# Substitutions in a minibinder for bacterial S-adenosylhomocysteine hydrolase

Target, S-adenosylhomocysteine hydrolase: MALTAHMCPLGSLVYNRGMYTSKIRPAIEKYLEDRPNEAAFLRSEFNGLGKTRSGVDKALRAMVKDGKLVRVGYGAYVKAETIISPITGDPIVVPIAFREQWGAQILRKLGVDPKQNSALRAYNENRSTQVPAWFAFDVGNSRIRRQIGFGKGRLVYERSK

Starting binder: MKEEIKEFVEEDEETFEEMLKAAGEGDKEFKKDLEFDIEEDYREYIKAENLSKEDKEFFVEQIKKNNPDLKKFIEELEKEVNQ

Predicted structure:
């Protein structure tokens, strides 16, 4: 029935405004699909996939809302999946990779070469039998301050020479 | 353009609040790091969108509404917009 269209609330007008953002979102999705070994992405990697920054940002917001990405900081996104919480039984959206993996990818894209942290180094060199309980990134003498995280789990920067 | 600016500022403030809440809201050092990050994001937006003076003024109004604690940054940005 052609009459079903007029039953839509005014929200259907938003659908029309999203037409060029819908072309942007498939472009972002293709960019991600072409990079199956990358979990983390900077906002700047999507420059040029839309005519305006706002169009790209709107597409990214929609993908976050749909659970395809999580925003882990300003200009930083990680591929996400929806799983069933084993505690609550509710759907929750989580990054598809471990924090040490997507965190290192973000740091490298920001121009930092993260090294093995001191606790993990001690464990791997047999100076400690404790498996490290937390993950910090050895960022050398980098001045990186960017706050990156998911939930209470954020990147911790360890500085060495 | 005003609606897009409003959405951008609101999203960044939402991110700021979520990250601060997750870290423990009493962490003043972390809050300052987040303030630096959001300020950089605001400046990048202005540059990337090549905003008119009118749109920059609206942008500043949105920052004042959503993150009034950034007083020094807001004053600096107002001076830059009026240049």
């Amino acid at each position: 029935m052609a009459l079903t269209a007029h039953m839509c609330p005014l929200g259907s007008l938003v659908y029309n405004r999203g037409m060029y953002t819908s072309k942007i979102r498939p472009a972002i999705e293709k960019y991600l699909e072409d990079r199956p070994n990358e979990a983390a992405f900077l906002r700047s990697e999507f420059n040029g996939l839309g005519k305006t920054r706002s169009g790209v940002d709107k597409a990214l917001r929609a993908m976050v809302k749909d659970g395809k990405l999580v925003r882990v900081g300003y200009g930083a996104y990680v591929k996400a999946e929806t799983i069933i919480s084993p505690i609550t039984g509710d759907p929750i959206v989580v990054p598809i990779a471990f924090r040490e993996q997507w965190g290192a990818q973000i740091l490298r894209k920001l121009g930092v070469d993260p090294k093995q942290n001191s606790a993990l180094r001690a464990y791997n060199e047999n100076r400690s039998t404790q498996v490290p309980a937390w993950f910090a990134f050895d960022v050398g003498n980098s001045r990186i301050r960017r706050q990156i995280g998911f939930g209470k789990g954020r990147l911790v920067y360890e500085r060495s020479k | 353009m005003k609606e897009e600016i409003k959405e951008f500022v609101e999203e960044d403030e939402e991110t700021f609040e979520e990250m601060l809440k997750a870290a423990g809201e009493g962490d003043k050092e972390f809050k300052k790091d987040l303030e630096f990050d959001i300020e950089e994001d605001y400046r990048e937006y202005i540059k990337a969108e090549n905003l008119s003076k009118e749109d920059k003024e609206f942008f500043v109004e949105q920052i004042k509404k959503n993150n009034p604690d950034l007083k020094k940054f807001i004053e600096e940005l107002e001076k830059e917009v009026n240049q």

All structures and binding effects here come from computation rather than experiment.

## Variant 1

What does the binder substitution F8Q do in helix 1?

Prediction: Predicted affinity decreases sharply. F8 only grazes target R53 and D57, yet the variant has no reliable binding pose. These contacts explain little; the ring may help support the binder's own fold.

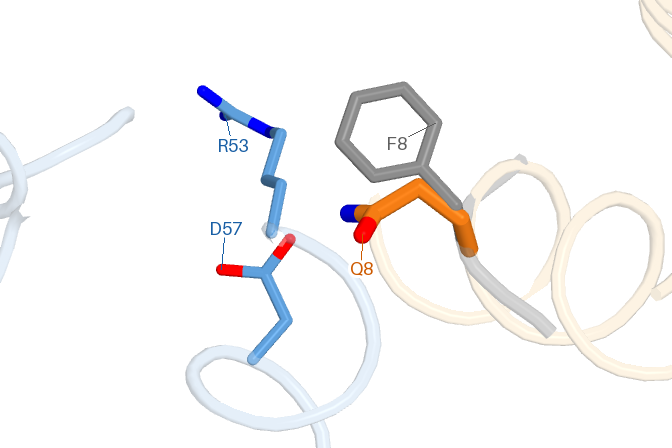
F8Q overlaid on the parent pose near target R53 and D57, with the old side chain gray, the new one orange and target residues blue. The close-ups each come from a single predicted structure, whose polar contacts are dashed; the text counts only contacts that most of the models share.

## Variant 2

How does E11S, in helix 1, fare?

Prediction: It scores far below the parent sequence. E11 lies against target R61 and forms salt bridges with R61 and R71. Serine is short and neutral, which may be why no convincing complex emerges.

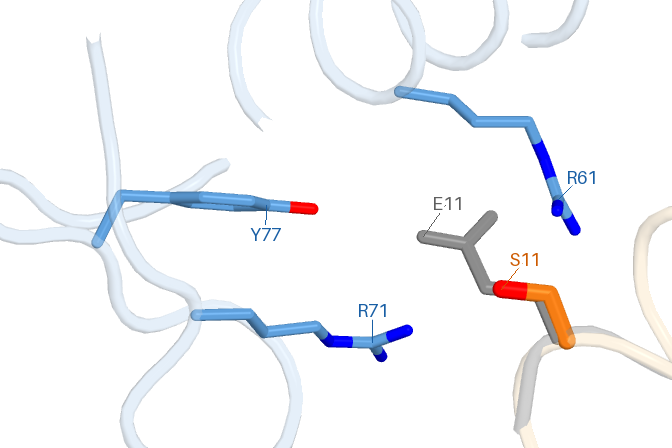
E11S overlaid on the parent pose, with target R61, R71 and Y77.

## Variant 3

What follows from M19D in helix 1?

Prediction: Predicted binding is greatly reduced. M19 rests on target G73, Q147 and I148, whereas the variant cannot be placed reliably. Burying aspartate's charge where a nonpolar chain sat is probably costly.

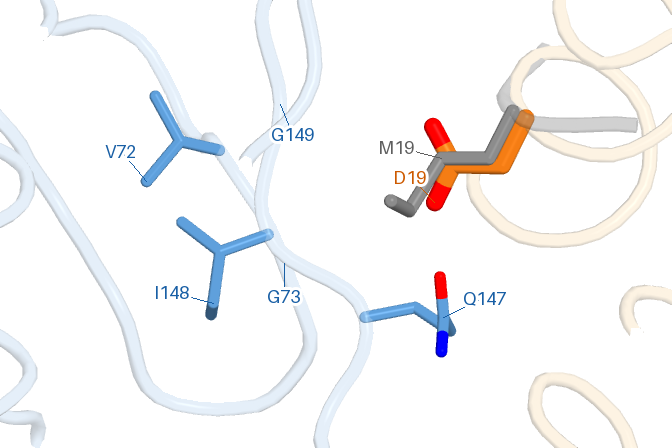
M19D overlaid on the parent pose, with target V72, G73, Q147, I148 and G149.

## Variant 4

What is the effect of E11R/E44D, in helices 1 and 2?

Prediction: The pair is computed to be strongly unfavorable. No dependable pose remains. Arginine puts positive charge where E11 pairs with target R61 and R71, suggesting repulsion. E44 only brushes target R53, but its shortening may contribute.

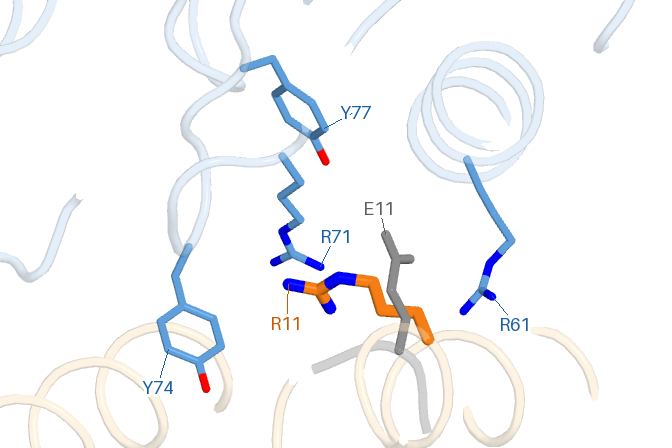
E11R overlaid on the parent pose, with target R61, R71, Y74 and Y77.

## Variant 5

How does F16R/E49F compare with the parent sequence?

Prediction: It is predicted to bind far worse. F16, in helix 1, makes a backbone hydrogen bond to target Y74, while E49, in helix 2, hydrogen-bonds to the backbone of target R53 and S54. The variant's placement is uncertain. Phenylalanine cannot replace glutamate's bonds, and arginine may suit this basic surface poorly.

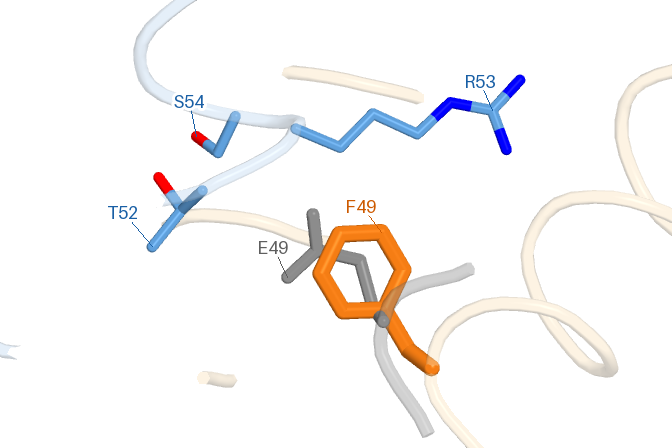
E49F with target T52, R53 and S54.

## Variant 6

What happens with A22R in helix 1?

Prediction: Predicted affinity decreases steeply. A22 has only glancing contact with target G151 and K152, and the variant finds no clear pose. A long, positive side chain may crowd this loop or repel its lysine.

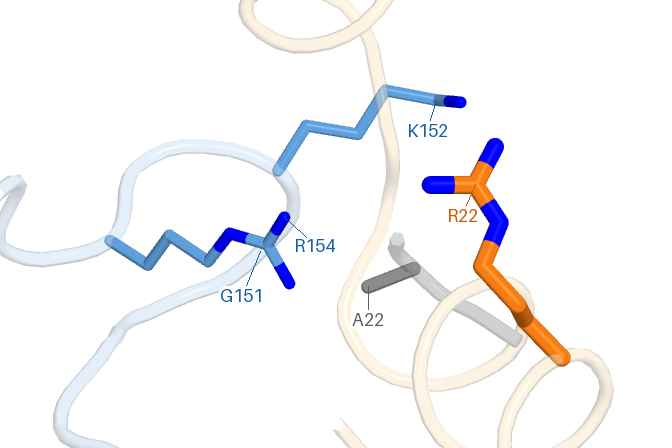
A22R overlaid on the parent pose, with target G151, K152 and R154.

## Variant 7

What does E18K/A48M do in helices 1 and 2?

Prediction: Predicted binding is improved, and both substitutions join the parent sequence. Position 18 has no lasting target contact before or after. M48, like alanine, lies against target R53, but offers more nonpolar surface. Elsewhere, binder F8 now packs against R53 and binder D37 gains a salt bridge with target R146, while binder L34 leaves target Q147. Neither substitution can be credited alone.

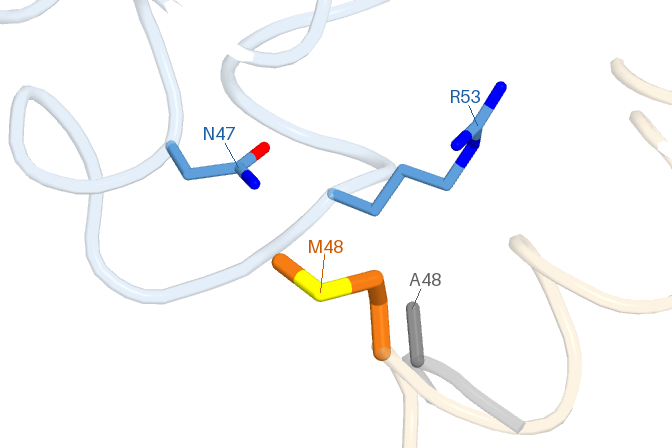
A48M with target N47 and R53.

## Variant 8

How does E4Y/K32A fare?

Prediction: It scores far below the parent sequence. E4, in helix 1, touches target S54 and forms a salt bridge with target K58; K32, in helix 2, has no persistent target contact. The variant lacks a trustworthy pose, perhaps through losing that bridge, though the two effects are not separated.

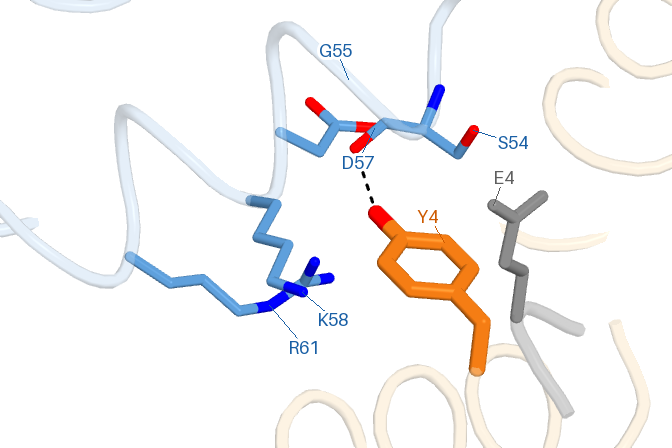
E4Y with target S54, G55, D57, K58 and R61.

## Variant 9

What follows from I38L/Y45F in helix 2?

Prediction: Predicted affinity increases, and both substitutions are carried forward. L38 keeps isoleucine's packing against target Y74. F45 stays against target R53 but loses tyrosine's hydrogen bond to target S54. That bond appears dispensable here, and a better nonpolar fit at either position could explain the gain.

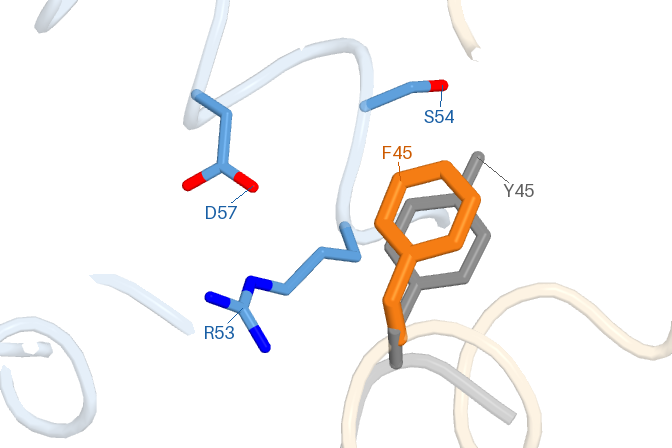
Y45F with target R53, S54 and D57.

## Variant 10

What is the effect of T15W/F16Y in helix 1?

Prediction: The pair is computed to be highly unfavorable. T15 hydrogen-bonds to target R71 and sits against target Y74, to which F16 makes a backbone hydrogen bond. With both side chains enlarged, no reliable complex is modelled, suggesting crowding around Y74.

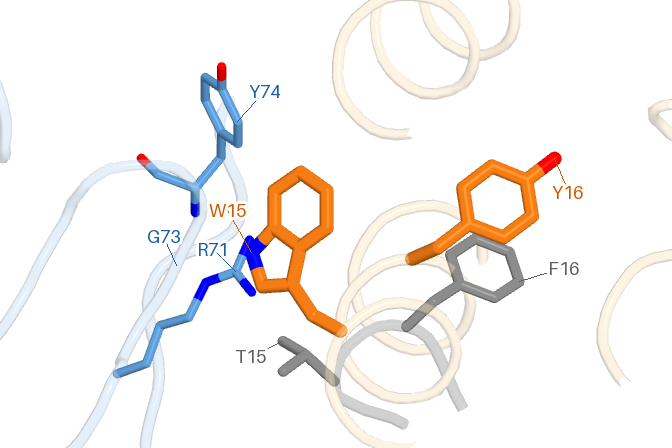
T15W/F16Y with target R71, G73 and Y74.

## Variant 11

What happens with T15G/M19D in helix 1?

Prediction: Predicted binding is greatly reduced. The pose becomes uncertain. Glycine removes the side chain that meets target R71 and Y74 and may loosen the helix, while aspartate replaces methionine against target Q147 and I148. M19D alone was already very unfavorable, so glycine's share is unknown.

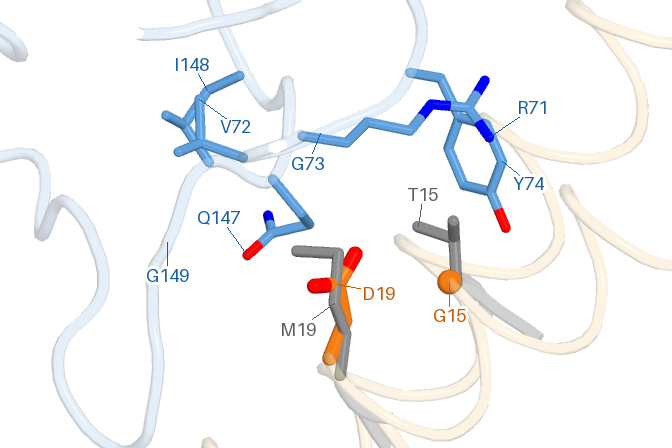
T15G/M19D overlaid on the parent pose, with target R71, V72, G73, Y74, Q147, I148 and G149.

## Variant 12

How does N66Y, in helix 3, fare?

Prediction: It scores above the parent sequence and is retained. Neither asparagine nor tyrosine makes sustained contact with the target, and binder E49 loses its packing against target S54. The contacts do not explain the gain.

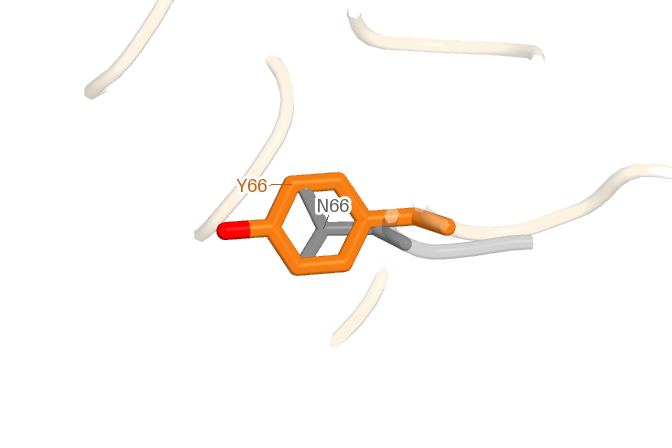
N66Y, with no target residue near enough to draw.

## Variant 13

What does L38I/E44Y do in helix 2?

Prediction: The variant is predicted to bind much worse. It has no well-defined pose. L38I restores the starting residue beside target Y74, while E44Y removes the salt bridge that E44 now makes with target R53. Earlier designs tolerate isoleucine, so E44Y is the likelier cause, though it is not tested alone.

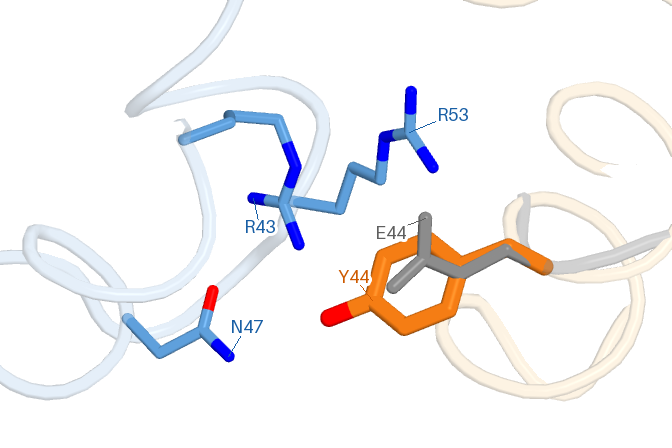
E44Y overlaid on the parent pose, with target R43, N47 and R53.

## Variant 14

What follows from L34E/F45W in helix 2?

Prediction: Predicted affinity decreases greatly. In the parent, L34 lies against target Y74 and F45 against target R53. The variant docks differently: E34 forms a salt bridge with target R61 but presses against like-charged D57, and W45 meets target V112 and I144. Added charge, added bulk or both may disfavor the original arrangement.

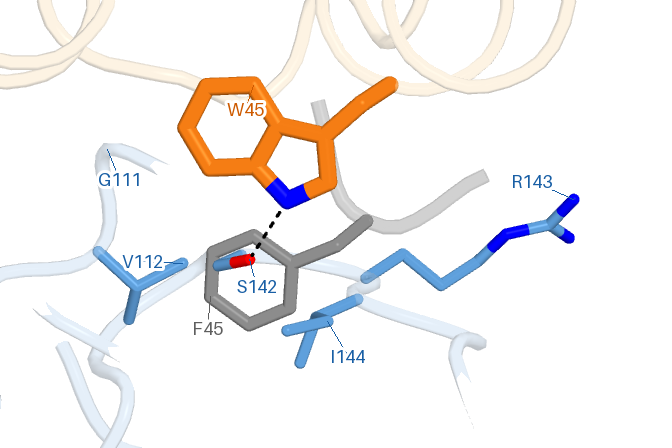
F45W with the parent binder overlaid on the new pose, near target G111, V112, S142, R143 and I144.

## Variant 15

What is the effect of L34D in helix 2?

Prediction: It is computed to be strongly unfavorable. Leucine's contact with target Y74 gives way to an uncertain pose. Consistent with variant 14, an acid seems a poor replacement for a nonpolar side chain beside this ring.

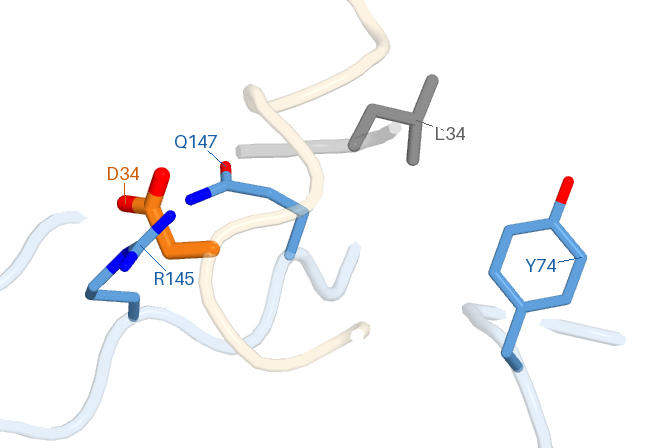
L34D overlaid on the parent pose, with target Y74, R145 and Q147.

## What the target asks of a binder

The best design is variant 12, which carries E18K/I38L/Y45F/A48M/N66Y. It is predicted to bind far better than the start, with a confidently modelled interface.

Final binder: MKEEIKEFVEEDEETFEKMLKAAGEGDKEFKKDLEFDLEEDYREFIKMENLSKEDKEFFVEQIKKYNPDLKKFIEELEKEVNQ

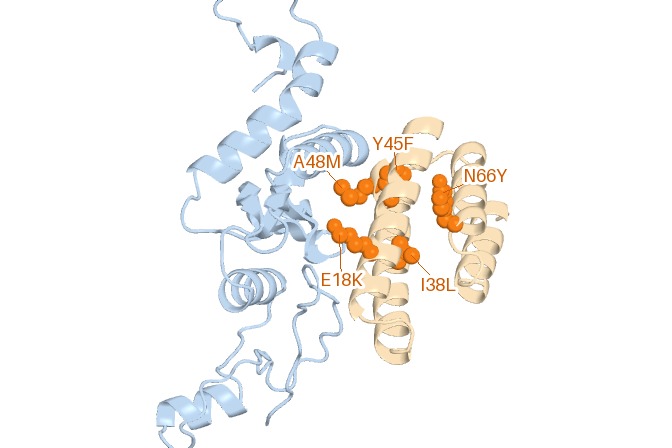
The final complex, with the target pale blue, the binder pale orange and side chains that differ from the start as orange spheres.

The predictions favor acidic side chains facing the target's arginines. Binder E7 and E11 pair with target R61; E11, D12 and D41 with R71; D41 and E44 with R53; D33 with R145; and D27 with R154. Binder D37 and E49 add hydrogen bonds to the target backbone.

They also favor close packing between these charges: compact, polar T15 and nonpolar L34 and L38 around target Y74, nonpolar M19 and F30 against target Q147, and nonpolar F8, F45 and M48 along target R53.

The models disfavor removing or reversing the charge at binder position 11, acids at 19 or 34, glutamine at 8 and arginine at 22. Paired substitutions also suggest avoiding extra bulk at 15 and 16, and aromatic replacements for the glutamates at 4, 44 and 49.